Student: The target, a CENP-V/GFA domain-containing protein, ends in a proline that lies within the binding site. Its sequence is: MTFPIQGSCQCGQVTYKLLSEPLMVVACHCKECQKLSTSAFSITALVNADTVEFNGEMKEWIRVAESGNLNGAKFCPTCGNRIYHFNPAEPDKIKLKPSNLSDTGIIHPVAHVWVSEKQDWYVIPEGVAVYDKQP

The starting minibinder, 79 residues long, is: NKAGRRIEDRAEFRAFARTQIDAMYAMFDDSMDLKLGETAREFLARHVDGFVHFVEAIANQKGYELTEDQKAEVARMIQ

Backbone model:
């Protein structure tokens, strides 16, 4: 796998370069991830923020948990494509939605989480770690 | 990368394990708050075995095998 790898939103207004291998990749089957991806599950690649270079305008949506902890999402305001999630209190790491990379060969989930909410028709590959909710 | 390698130096192993534990907090902390109403730190304090298994999965994906003693050390580092 050769870095950097280019990524973009659907309309091309947001682009980015991933400069090195993600820290980890996870597939999440929870109902919220099904909604956000409009798919059976969402894939997330945790990266150090300094390994990604972004161009284009992104909008954000911040949710506040009962604990006061924050969950942020960045998306293209033109086409709506979700780009990454982040915690504003933890700016050094971000959670990319990596399916918009030009080369998806680096996408190897280390685990599938929230499989208690997995769509029945989907079969998780053998040999990957599986968790009903979180590890 | 070669399957089944060992991280034999203890300081190197602890640095590896700390890195993975911190990454797990970063991956799950804020989303866990939204889904379960608790932080990853709170959840982890009660579910150490799951997090140890996850660290093992990361190690295996990177071509390393953890010993039983190393998994026990991860558990202690989490608590």

How does it meet that proline?

Tutor: Binder Met24 and Phe28 from helix 1, with Phe51 and Phe54 from helix 3, gather around it at target position 135. Binder Met27 rests on the target's strands, and the loop after it reaches target Asn71, Lys95 and Trp114. Every structure and outcome here is predicted, not measured.

Student: What do the binder substitutions D29S, D30Y and F54G do in trial 1?

Tutor: They are expected to hurt greatly. Glycine gives up Phe54's packing against target Met24, Val110, Ala111, Tyr131 and Pro135, while Tyr30 loses the salt bridge to target Lys95. Either loss could matter, and the start remains the current lead.

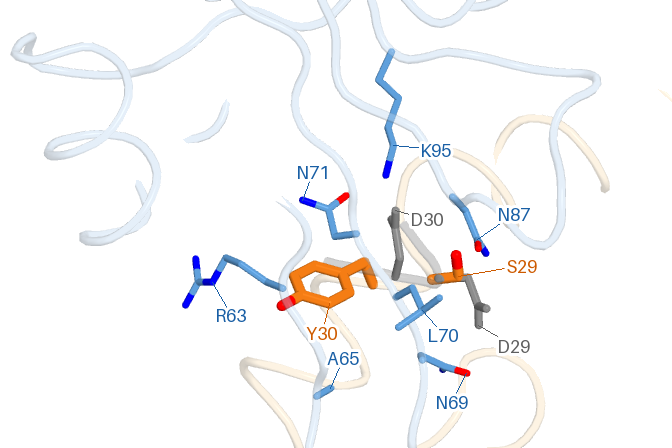
D30Y and D29S near target Asn69, Asn71 and Lys95, with old side chains gray, new ones orange and target residues blue. Throughout, dashed lines are the polar contacts of just the one model drawn; some don't hold up in repeat predictions, and the text doesn't count them.

Student: Trial 2 brings Q20Y, S31D and L36K.

Tutor: Predicted binding is improved, and this becomes the current lead. Tyr20 in helix 1 lies against target Leu23, plausibly a better nonpolar partner than glutamine. In the loop, Asp31 only grazes the target and Lys36 loses leucine's contact with target Trp114. No substitution can be credited alone.

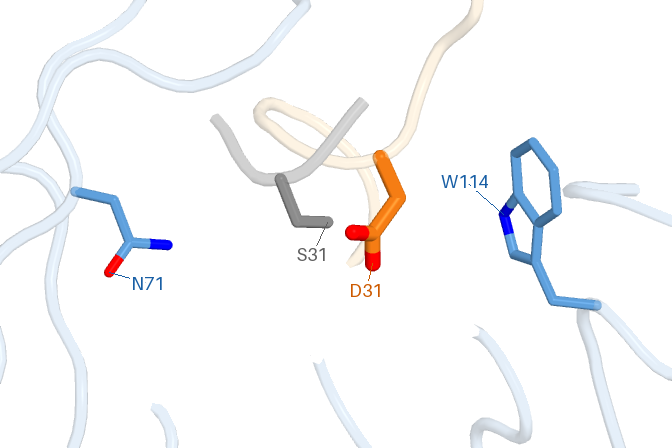
S31D with target Asn71 and Trp114.

Student: What about D29M, D33L and F54L in trial 3?

Tutor: Predicted binding is essentially unchanged, so the current lead stays. Met29 loses a salt bridge to target Lys95, and Leu54 loses the ring's packing but keeps the backbone hydrogen bond to target Tyr131. Leu33's new contact with target Trp114 may compensate.

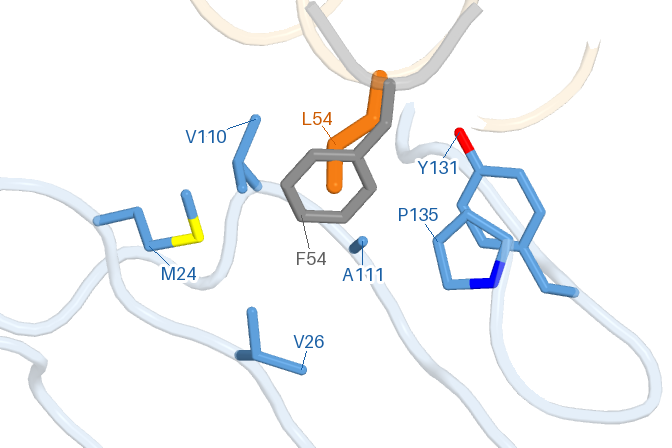
F54L with target Met24, Val110, Tyr131 and Pro135.

Student: And trial 4, with M27I, H53N and I58E?

Tutor: That design is predicted to bind far worse. Ile27 keeps methionine's packing partners, but in helix 3 Asn53 loses the hydrogen bond to target Tyr131, and Glu58 no longer rests on target Val110. A charge probably suits that nonpolar patch poorly.

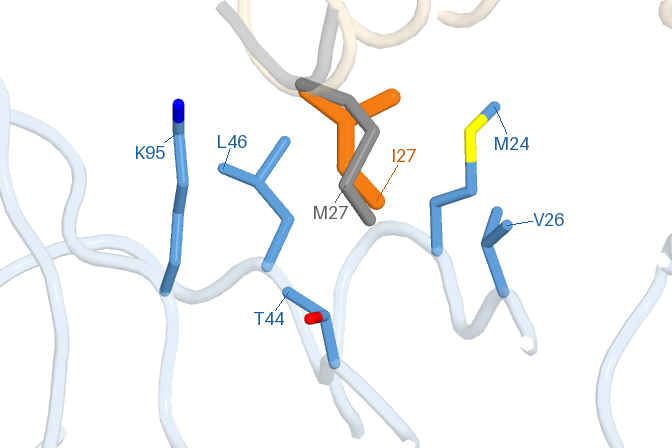
M27I with target Met24, Val26, Thr44 and Leu46.

Student: Trial 5 has Y20I, A23W and D33Q.

Tutor: Little difference is expected, and they are not kept. Trp23 in helix 1 spreads across target Leu23, Leu46, Asn48 and Lys93, while Ile20 loses its hold on target Leu23. Gains and losses may cancel.

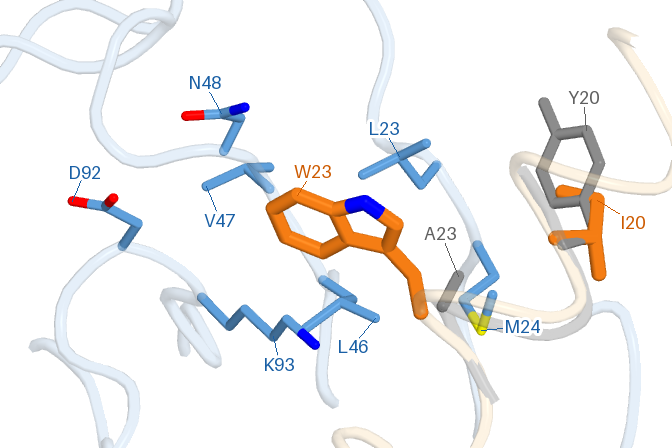
A23W and Y20I with target Leu23, Leu46, Asn48 and Lys93.

Student: How do D31E, L34R and F54Y fare in trial 6?

Tutor: Predicted binding is sharply reduced. Tyr54 packs with the same partners but loses the backbone hydrogen bond to target Tyr131, and binder Asp29 loses its own to target Asn69. Both new loop residues remain peripheral. The added hydroxyl may fit badly, though the contacts hardly explain so large a drop.

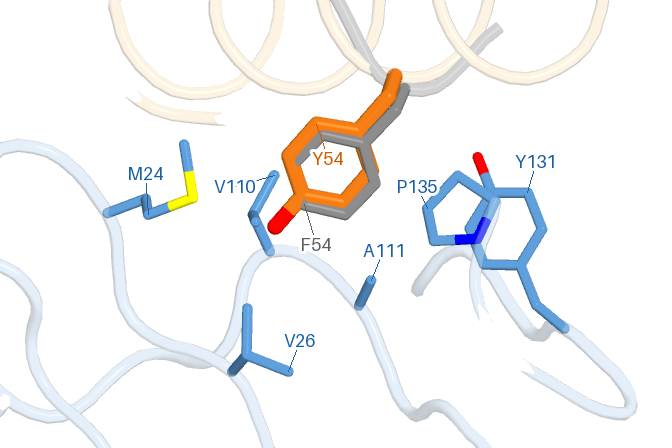
F54Y with target Val110, Ala111, Tyr131 and Pro135.

Student: Trial 7 combines D31S, M32K, F43S and H53S.

Tutor: They leave predicted binding about level and are not carried forward. Ser53 preserves the hydrogen bond to target Tyr131, suggesting a small polar residue can serve there. Target Gln134 loses binder Phe43, in helix 2, but gains binder Ser31.

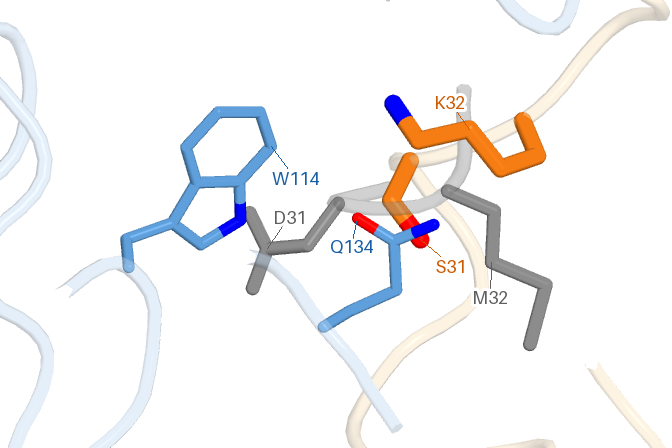
M32K and D31S with target Trp114 and Gln134.

Student: What happens with A26L, M27S and L34K in trial 8?

Tutor: They are predicted to weaken binding. Met27 covers target Met24, Val26, Thr44 and Leu46, and serine seems too short to span this mostly nonpolar surface. Leu26 also trades target Leu46 for Glu90, a less natural partner for its hydrocarbon side chain.

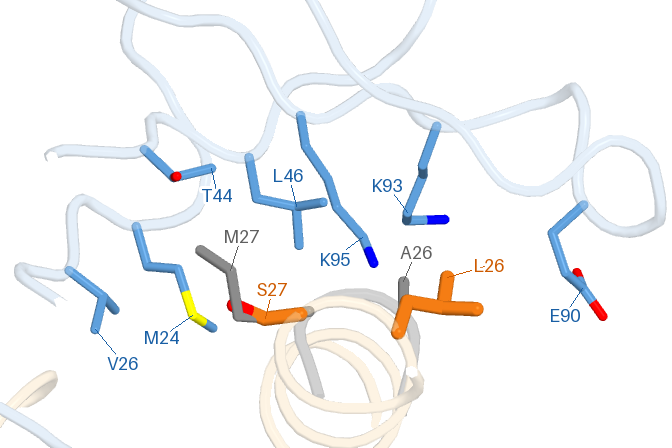
M27S and A26L with target Met24, Val26, Leu46 and Glu90.

Student: Trial 9 changes helix 3 with F51L, F54I and Q61R.

Tutor: This is expected to hurt. Leu51 only brushes target Pro135, and Ile54 no longer reaches target Met24, Val110 or Ala111. Arg61 adds a hydrogen bond to the backbone of target Pro109, apparently too little to replace the rings.

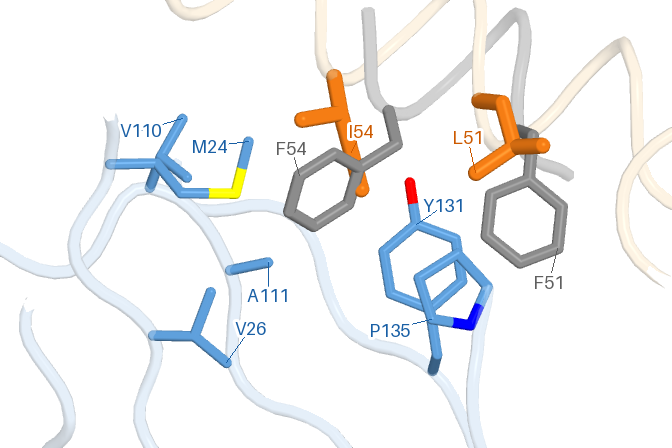
F54I and F51L with target Met24, Val110, Tyr131 and Pro135.

Student: What of E8L, M32P, F43N and F51Y in trial 10?

Tutor: They are predicted to strengthen binding, and all enter the current lead. Pro32 settles against target Cys30 and Trp114, and binder Asp31 now hydrogen-bonds to that tryptophan, perhaps because proline stiffens the loop. Target Gln134 gains a hydrogen bond from Asn43 and packing from Tyr51. Leu8 makes no lasting contact.

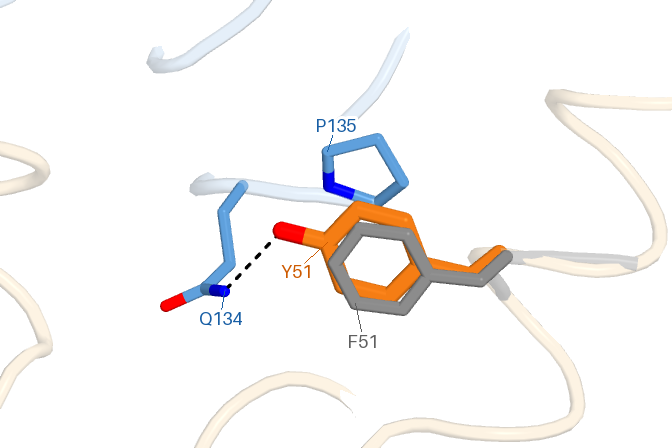
F51Y with target Gln134 and Pro135.

Student: Trial 11 makes D31V, Y51M and I58V.

Tutor: Predicted binding is reduced. Valine cannot make Asp31's side-chain hydrogen bonds and leaves target Trp114, while binder Asp30 loses its bonds to target Asn71 and Lys95. Met51 scarcely reaches target Pro135. Val58 still meets target Val110, so it seems a less likely cause.

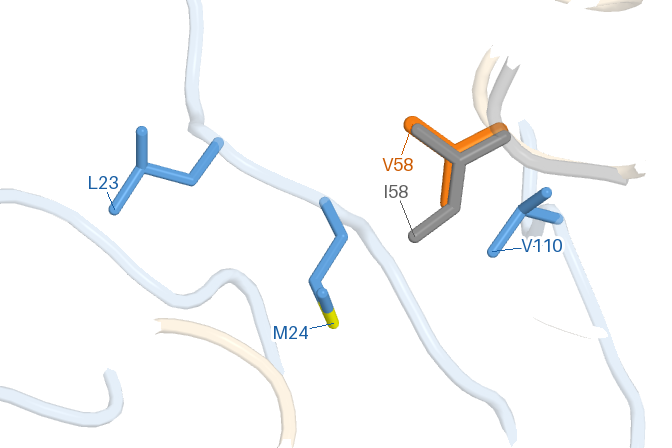
I58V with target Leu23, Met24 and Val110.

Student: And K36P, G50S and K62D in trial 12?

Tutor: The variant is predicted to bind worse. Ser50 gains contact with target Pro135, but binder His47 and Tyr51 stop packing against target Gln134. Positions 36 and 62 have little contact to lose, so the cause is unclear.

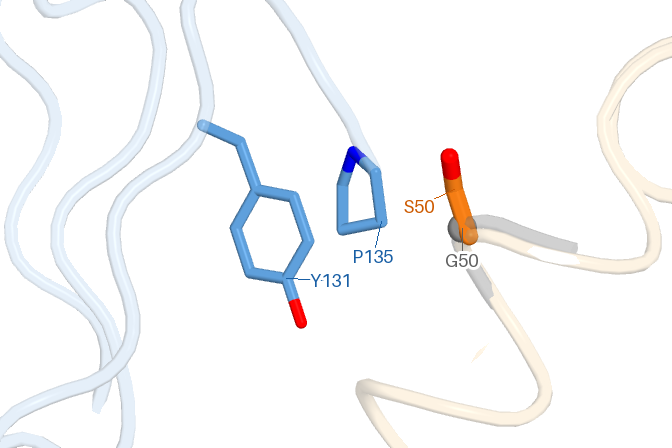
G50S with target Tyr131 and Pro135.

Student: Trial 13 uses A23G, Y51F and A57L.

Tutor: No real change is predicted, so the current lead stands. Gly23 gives up target Leu23, Phe51 keeps target Pro135 but not Gln134, and Leu57 in helix 3 picks up target Ala129. These exchanges may balance.

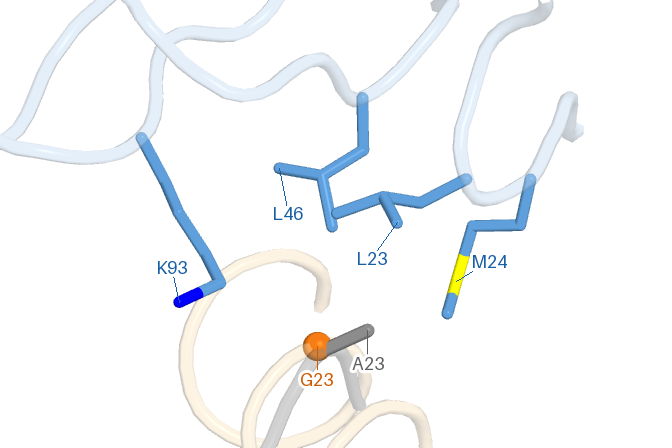
A23G with target Leu23, Leu46 and Lys93.

Student: What do D33S, N43F and Y51F do in trial 14?

Tutor: They are expected to help, and this is now the current lead. Ser33 hydrogen-bonds to target Gln134, where aspartate only packs. Phe43 replaces asparagine's hydrogen bond to that glutamine with packing, and Phe51 stays on target Pro135. Since Y51F also appears in a neutral trial, the other substitutions may matter more.

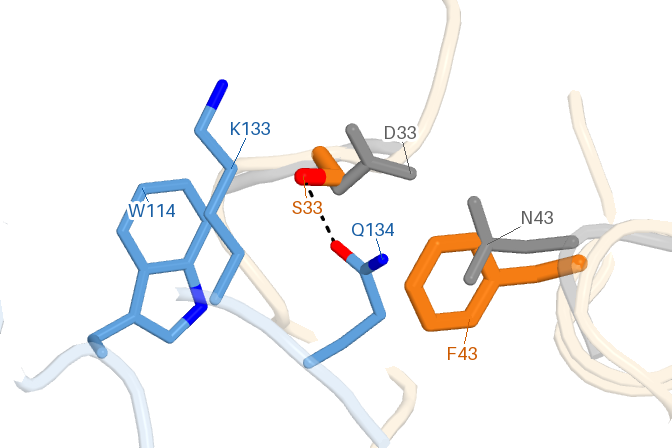
D33S and N43F with target Trp114, Lys133 and Gln134.

Student: Trial 15 introduces D31N, S33Y and F43Y.

Tutor: Weaker binding is predicted. Asn31 loses the hydrogen bond to target Trp114, and Tyr33 switches its bond from target Gln134 to Lys133. Binder Tyr43 and His47 also loosen from that glutamine, suggesting that the network around it matters.

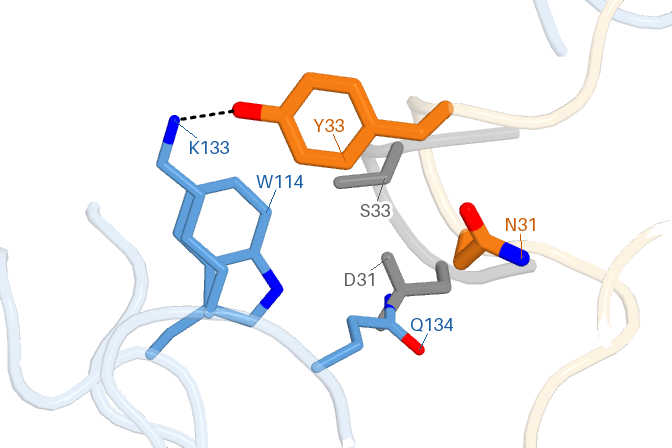
S33Y and D31N with target Trp114, Lys133 and Gln134.

Student: How about A23Y, M27I and D29S in trial 16?

Tutor: Together they reduce predicted binding. Ser29 lacks aspartate's salt bridge to target Lys95 and hydrogen bond to target Asn87, and Ile27 misses target Leu46. Tyr23 reaches that leucine, but apparently does not make up the difference.

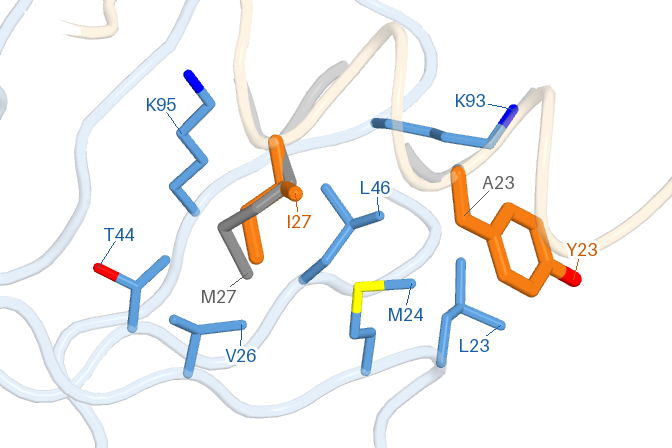
M27I and A23Y with target Leu23, Val26, Leu46 and Lys93.

Student: Trial 17 has A23E, D29M, F51L and F54L.

Tutor: It is predicted to bind much worse. Met29 forfeits the salt bridge to target Lys95, Leu51 slips from target Pro135, and Leu54 retains only target Tyr131 and Pro135. D29M and F54L are tolerated in trial 3, so the difference may lie in losing both rings, adding Glu23, or the changed loop, which here lacks Leu33.

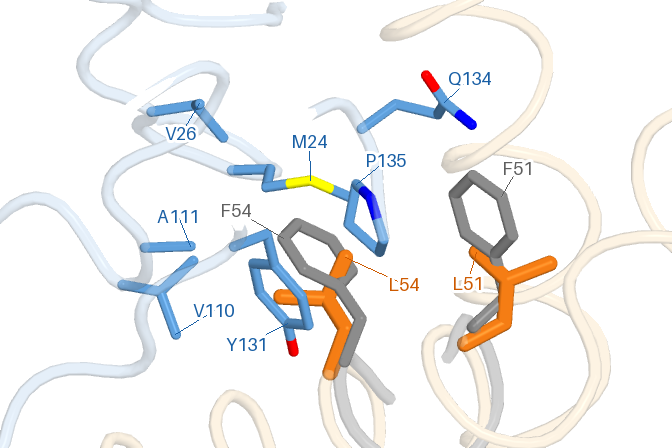
F54L and F51L with target Val110, Tyr131, Gln134 and Pro135.

Student: What follows from D30Q, P32Y, L34Q and F54V in trial 18?

Tutor: Predicted binding falls steeply. Val54 loses target Met24, Val26, Val110 and Ala111, along with the backbone bond to target Tyr131. Gln30 offers target Lys95 a hydrogen bond in place of a salt bridge. Tyr32 and Gln34 keep their predecessors' partners, so they seem less responsible.

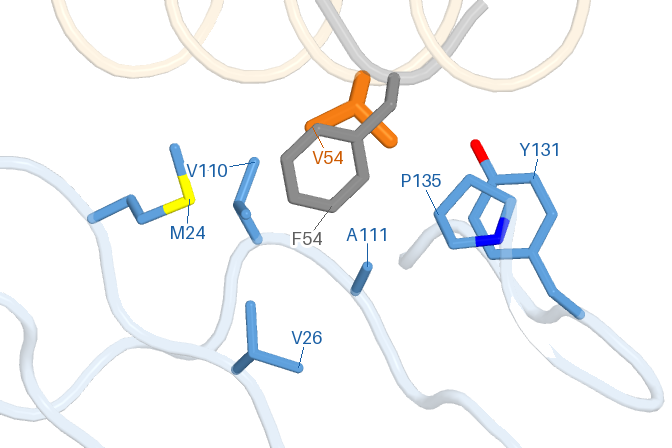
F54V with target Met24, Val26, Val110 and Tyr131.

Student: And M27E, L34M, K36H and I58F in trial 19?

Tutor: They are expected to hurt. Glu27 hydrogen-bonds to target Thr44, but loses target Leu46 and puts a charge against target Met24 and Val26, which is probably costly. Phe58 keeps target Val110 and adds Met24, while the loop contacts change little.

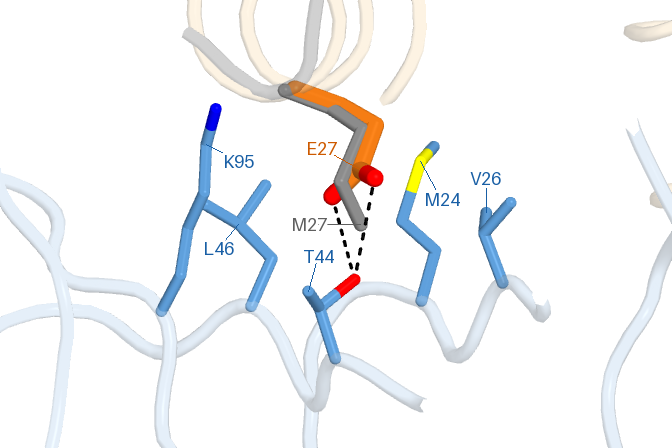
M27E with target Met24, Val26, Thr44 and Leu46.

Student: Which design comes out best overall?

Tutor: The one from trial 14, predicted to bind far better than the start, with a confidently modelled interface. It carries E8L, Q20Y, S31D, M32P, D33S and L36K: NKAGRRILDRAEFRAFARTYIDAMYAMFDDDPSLKKGETAREFLARHVDGFVHFVEAIANQKGYELTEDQKAEVARMIQ

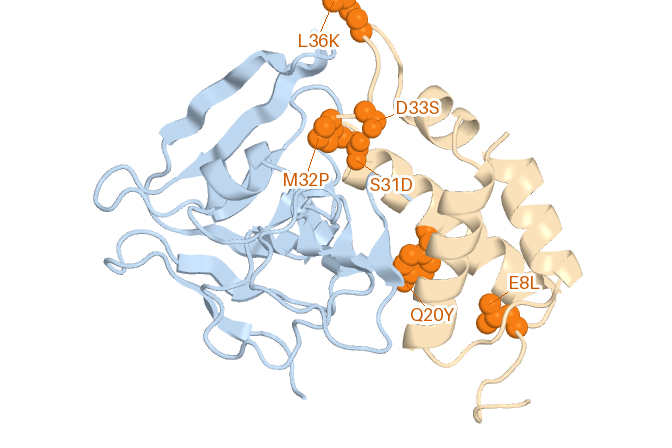
The final complex, with the target pale blue, the binder pale orange and side chains that differ from the start as orange spheres.

Student: So what does this target want from a binder?

Tutor: The substitutions come in groups, so preferences at single positions are inferred. The predictions favor phenylalanine at binder position 54, amid target Met24, Val110, Tyr131 and Pro135, and an aromatic ring at 51 against that proline. They favor methionine at 27 across the strands, a nonpolar residue at 58, a hydrogen-bonding one at 53, and perhaps tyrosine at 20.

In the binder's loop, they favor Asp29 and Asp30 beside target Lys95, Asp31 and Pro32 against target Trp114, and Ser33 bonded to target Gln134. They argue against putting charge at binder positions 27 or 58, shortening Met27, or removing the loop's aspartates without compensating contacts. Above all, they discourage replacing binder Phe54, where only leucine is tolerated, and only in one setting.